Engineer: The starting design is an 87-residue minibinder against a PilZ domain-containing protein from Streptomyces.

Starting design: MEEKVRILRRQLEIAQERLREVKALQAEGRGSEEYREALELLRDEVSAYVDIVLQILASGEPISEEVNNFIVRATRNIAEEYFEIMQ

Target: MTHSNLREPSTGNTASGGPVQAGPGRAIPATDASGGKALLNPEMAARPFDFRGHGVFEREVTLPGSRGAGTMVLASITEFSPVTDDPIMGSAIVTLHSVAPQSGGTVKVRMEVRWPEDLSVRVQFMYFL

Here is the predicted structure of the unmutated complex.
Amino acid sequence: MTHSNLREPSTGNTASGGPVQAGPGRAIPATDASGGKALLNPEMAARPFDFRGHGVFEREVTLPGSRGAGTMVLASITEFSPVTDDPIMGSAIVTLHSVAPQSGGTVKVRMEVRWPEDLSVRVQFMYFL
Amino acid sequence: MEEKVRILRRQLEIAQERLREVKALQAEGRGSEEYREALELLRDEVSAYVDIVLQILASGEPISEEVNNFIVRATRNIAEEYFEIMQ
């Protein structure tokens, strides 16, 4: 298991709870033990990103190798424990409202975490190169 | 592997049904409570679809060319329709 979710959270660039890091926060393998990259075939990639926040908040991250605004991308969101790195099926409702690829190779994501305090969530992006 | 692909196929059908429902309601207008509820369900079912694909990939089991092609085609189809709705 990778240790990327142990990267220190930061409030430096956050207005409401900001992203913890750019790139794979956790190298949860999408395919195999080779570091979390999807090996489904060379046309698809998967990248997880970890965030902290509550309420409705937005983040923007880079999708390596993406084609810009035309990138076909799907995503999932799951609460997780930053201590154990395990997914959590807790009492908080977590929802993805929007996933919007940008021309510069980033993706904007609008999330909702219905909890009074910041929780850790993992968004896994699955996209076509 | 067979069971995981069966589960994925069922989730694909559910997500496709949600896509059809949202598209039908979108034609009536995007402001209704019914549309918003359908959109939330769609988002949840697409999230579940992605999770199942990623679980299959993380299992470490060999993936046949047929299963690989099915996953790629199914994912592309959902992503195209989902992207269009979210525009």

How does the binder sit?

Analyst: All structures and outcomes here are predicted, not measured. The binder lays helices 2 and 3 across the target's strands. Its V46, Y49, V50, I78 and A79 gather around target L74, while its T75 meets target M44, M126 and F128. Binder R43, S47 and D51 supply hydrogen bonds, and binder E40 and R76 form salt bridges with target R114 and E43, respectively.

Engineer: What does the mutation A79→I do in binder helix 3?

Analyst: It comes out far behind the start in the prediction. Alanine rests against target L74, whereas isoleucine leaves the binder without a reliable placement. There is probably too little room for a branched side chain.

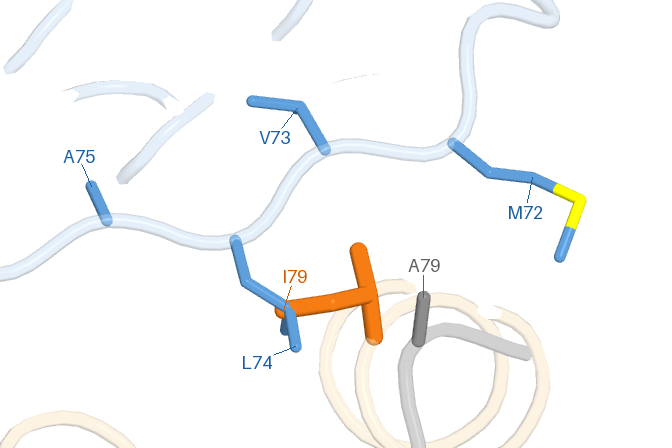
A79→I overlaid on the earlier pose, with the old side chain gray, the new one orange, and target M72, V73, L74 and A75 blue. The close-ups each come from a single predicted structure, whose polar contacts are dashed; the text goes by what most predictions agree on, which may be fewer bonds.

Engineer: And V72→T, in the same helix?

Analyst: That variant comes out level with the start, which stays the running best. Valine only grazes the target around N41 and F128. Threonine adds a hydrogen bond to target N41, but losses elsewhere, including one from binder R43 to target H97, may offset it.

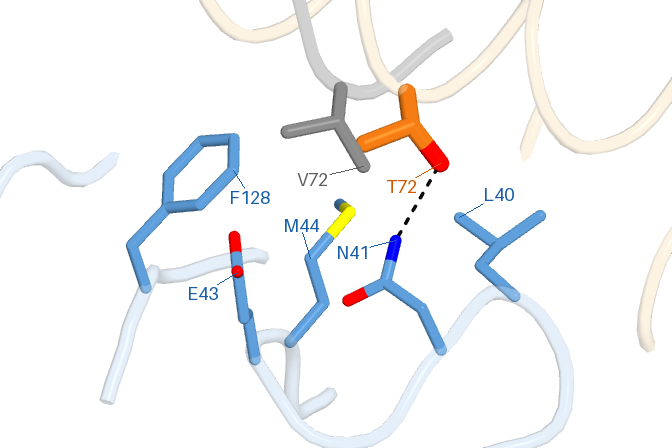
V72→T beside target L40, N41, E43, M44 and F128.

Engineer: How about N68→Y, also in helix 3?

Analyst: The prediction is about even, so asparagine stays. The pose shifts, tyrosine touches target N41 where asparagine touched L40, and binder F83 leaves target P101. The larger side chain seems merely to rearrange the contacts.

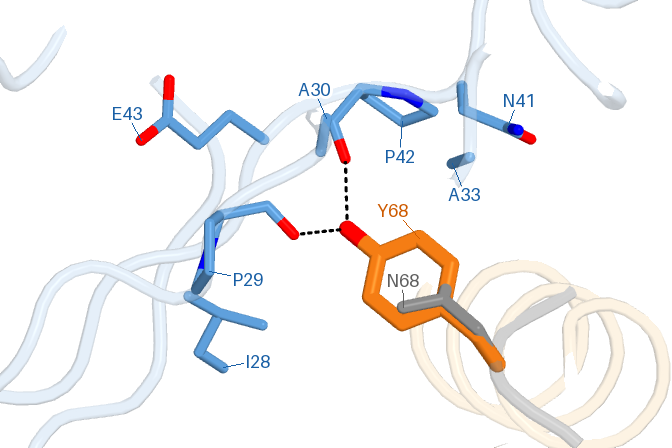
N68→Y near target N41, P42 and E43, with the old binder overlaid on the new pose.

Engineer: What happens with R43→F in helix 2?

Analyst: It comes out far ahead in the prediction and becomes the running best. Arginine hydrogen-bonds to target H97 and the backbone of L96 and H97. Phenylalanine gives up those bonds and lies against target L96, H97 and S98. A flat ring plausibly suits this strand, though the contacts alone don't explain so large a gain.

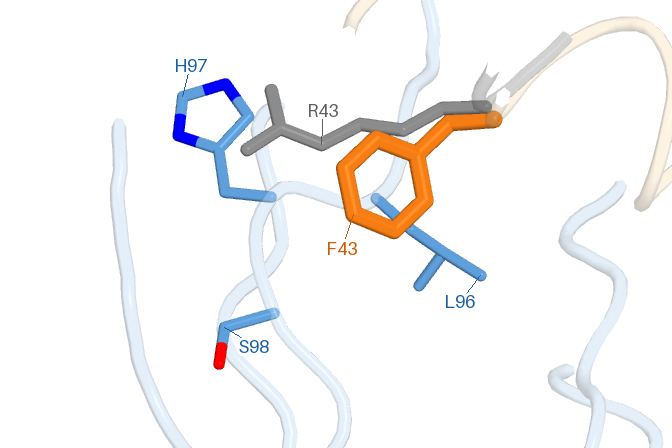
R43→F with target L96, H97 and S98.

Engineer: With F43 in place, what about N68→M?

Analyst: It ties with the running best and is not kept. The contact moves from target L40 to N41, as it does with tyrosine, and binder I71 loses target L40. A more hydrophobic side chain appears to offer little beside this loop.

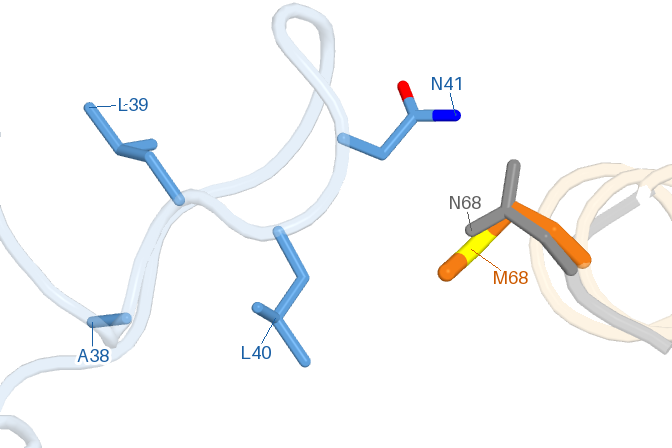
N68→M alongside target A38, L39, L40 and N41.

Engineer: How does L57→F in helix 2 fare?

Analyst: This variant comes out ahead, so the running best now carries F43 and F57. Leucine touches target I28 and L40, and phenylalanine keeps only L40. However, binder Y49 gains target M126, binder L54 gains target L40, and binder N68 hydrogen-bonds to target N41. The ring may help by settling the surrounding interface.

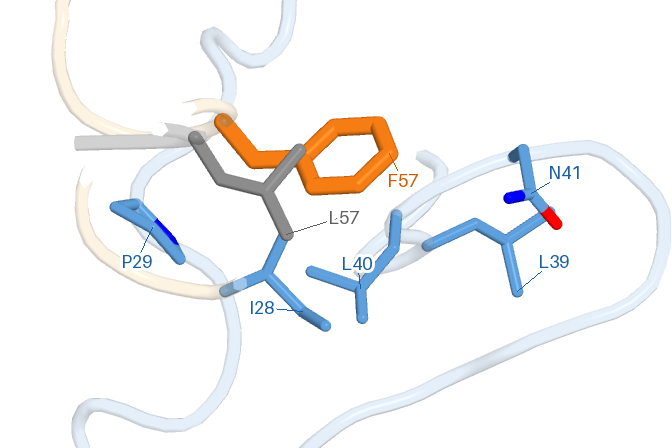
L57→F among target I28, P29, L39, L40 and N41.

Engineer: What about T75→W in helix 3?

Analyst: In the prediction it falls far behind. Threonine nestles against target M44 and F128, and with tryptophan no dependable pose emerges. The bulky rings likely cannot fit between helix and strands.

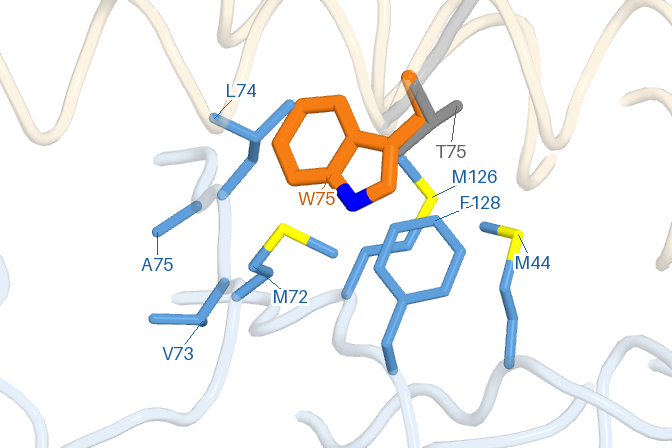
T75→W overlaid on the earlier pose, near target M44, L74, M126 and F128.

Engineer: And F43→R, restoring the original residue?

Analyst: It comes out about level, and F43 stays. Arginine recovers its hydrogen bonds to target L96 and H97 in place of the ring's packing. With F57 present, either chemistry seems to serve, so phenylalanine's earlier advantage may depend on the rest of the binder.

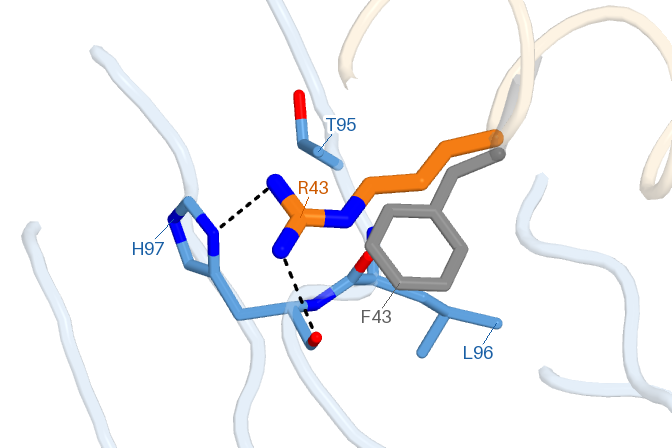
F43→R next to target T95, L96 and H97.

Engineer: What does S47→Y do in helix 2?

Analyst: The variant comes out behind the running best. Serine sits against target S76 and hydrogen-bonds to the backbone of target I77. Tyrosine touches target S76 and T78 but loses that bond, the pose shifts, and binder D51 loses its bond to target S76. Binder R36 gains a salt bridge to target E112, yet also nears the like-charged R114. The ring probably disrupts a close polar fit.

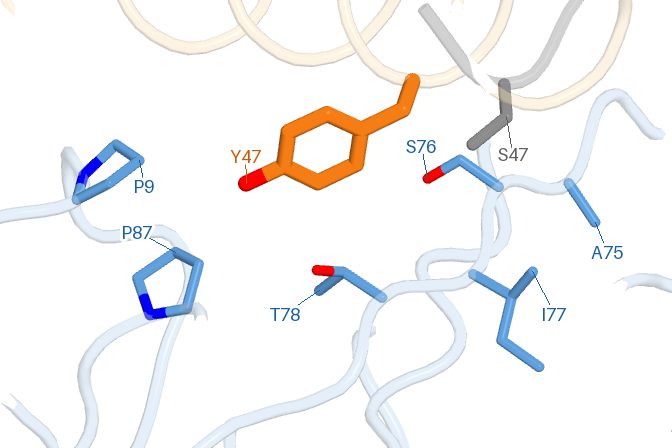
S47→Y with target A75, S76, I77 and T78.

Engineer: How does F57→V compare?

Analyst: It comes out behind in the prediction, so F57 remains. Valine touches target I28 and L40, as leucine does, but the contacts that binder Y49, L54 and N68 gain with phenylalanine disappear. That supports the idea that the ring acts through the surrounding interface.

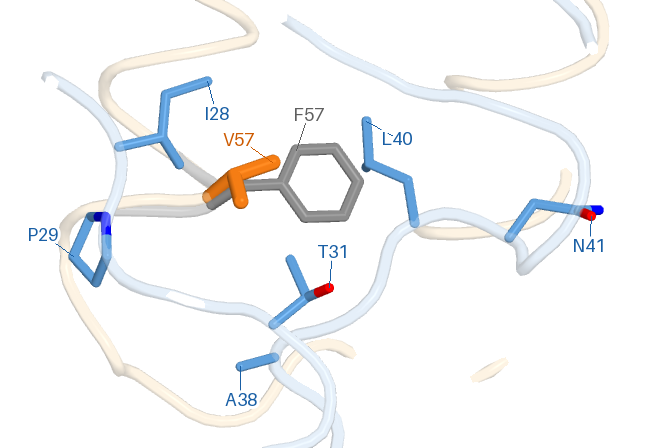
F57→V near target I28, L40 and N41.

Engineer: And L54→F, a turn away in helix 2?

Analyst: That one lands far behind. Leucine contacts target L40 and Q124, and phenylalanine also reaches I28 and A46. Meanwhile, binder Y49 loses target M126 and binder R76 loses target M72. Crowding is possible, but the contacts don't account for the size of the drop.

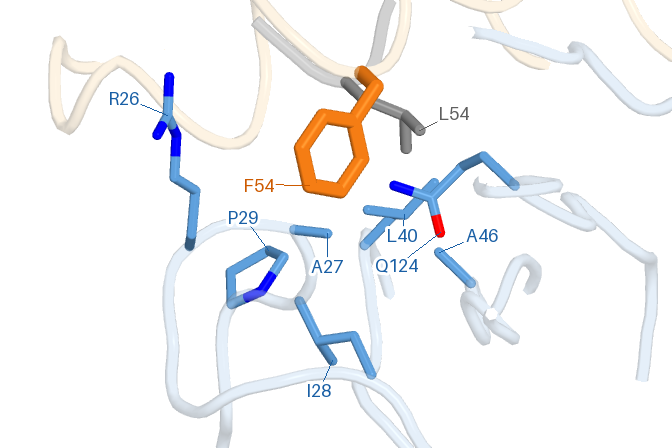
L54→F amid target I28, L40, A46 and Q124.

Engineer: What about R76→I in helix 3?

Analyst: The prediction puts it far behind the running best. Arginine forms a salt bridge with target E43 and lies along target M72 and F128. Isoleucine keeps only F128. Losing both charge and reach is the likely cost.

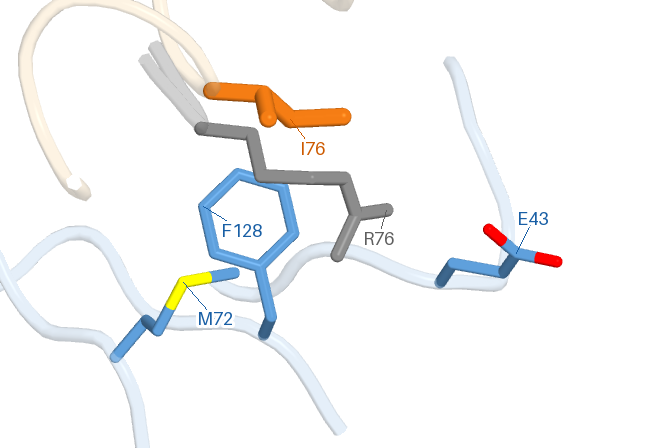
R76→I with target E43, M72 and F128.

Engineer: How does A79→I do now that F43 and F57 are present?

Analyst: Again it comes out far behind. Alanine here tucks against target M72 and L74, while the isoleucine variant has no trustworthy pose. The same result in both backgrounds suggests a tight local space.

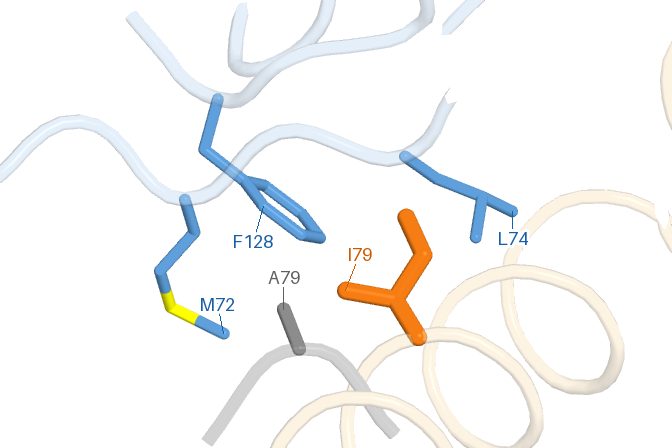
A79→I beside target M72, L74 and F128.

Engineer: What happens with Y82→L, further along helix 3?

Analyst: It comes out ahead in the prediction, and L82 joins F43 and F57 in the running best. Tyrosine only brushes target S98 and V99, and leucine just skims target L74. Elsewhere, binder E40 gains target T95, while binder Y49 and R76 lose target M126 and M72, respectively. These contacts don't clearly explain the gain.

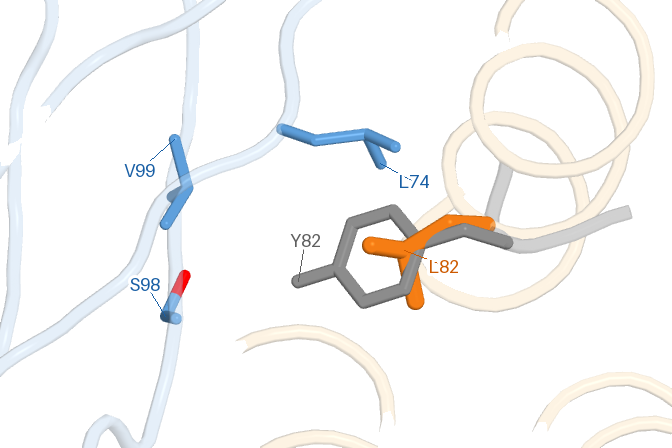
Y82→L near target L74, S98 and V99.

Engineer: And T75→I?

Analyst: This variant comes out far behind. Threonine fits against target M44, M126 and F128, but isoleucine yields no credible placement. Even a modestly larger hydrophobic residue fares badly in these hydrophobic surroundings. As with tryptophan, either the added bulk or the lost hydroxyl could be responsible.

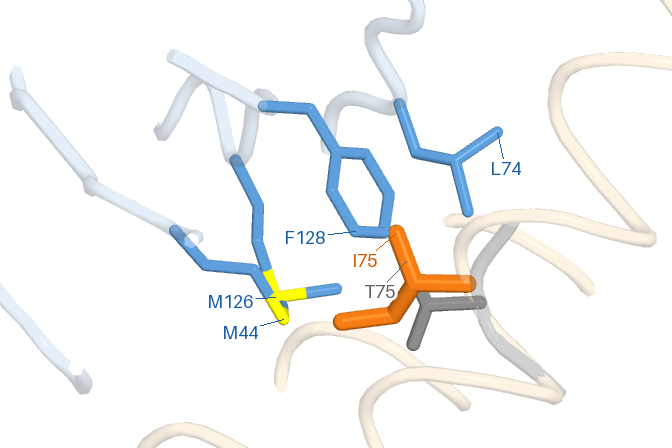
T75→I overlaid on the earlier pose, with target M44, L74, M126 and F128.

Engineer: What does I78→V do in helix 3?

Analyst: It comes out even with the running best, so I78 stays. Both side chains lean on target L74, which suggests that isoleucine's extra carbon matters little.

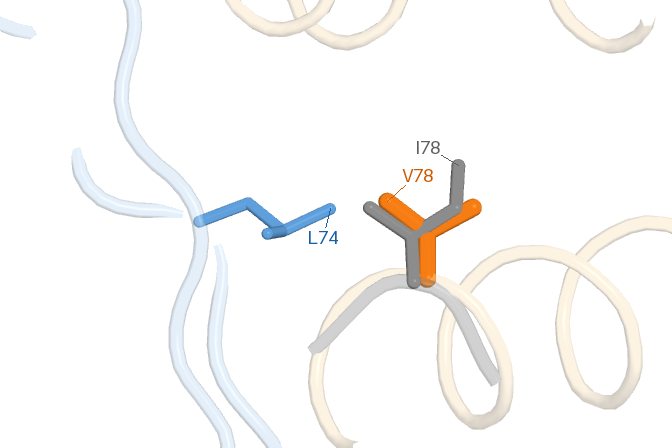
I78→V beside target L74.

Engineer: Which design is best overall?

Analyst: The one carrying R43→F, L57→F and Y82→L. It comes out far ahead of the start, and its interface is predicted with confidence.

Final design: MEEKVRILRRQLEIAQERLREVKALQAEGRGSEEYREALELLFDEVSAYVDIVLQIFASGEPISEEVNNFIVRATRNIAEELFEIMQ

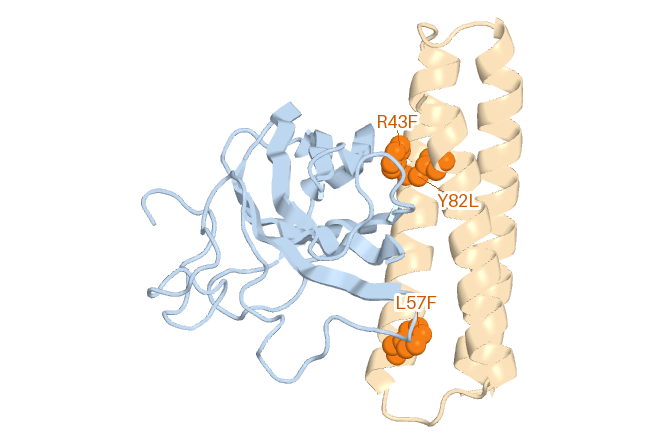
The final complex, with the target pale blue, the binder pale orange, and binder F43, F57 and L82 as orange spheres.

Engineer: So what does this target want from a binder?

Analyst: The predictions favor a hydrophobic face over target L74 and M126, supplied by binder V46, Y49, V50, V53, I78 and A79, with valine also acceptable at 78. Polar contacts accompany it: binder S47 and D51 hydrogen-bond to target I77 and S76, and binder E40 and R76 pair with target R114 and E43.

At binder position 57, beside target L40, they favor phenylalanine over leucine or valine. Phenylalanine also suits binder position 43, against target L96 and H97, although arginine does about as well once F57 is present. Leucine is preferred to tyrosine at 82 for unclear reasons, and the mutations tried at 68 and 72 make little difference.

The predictions disfavor replacing the binder's charged R76 with isoleucine, or adding bulk at its S47, L54, T75 or A79. Those positions appear to need a small polar side chain at 47 and 75, a medium aliphatic one at 54, and a very small one at 79.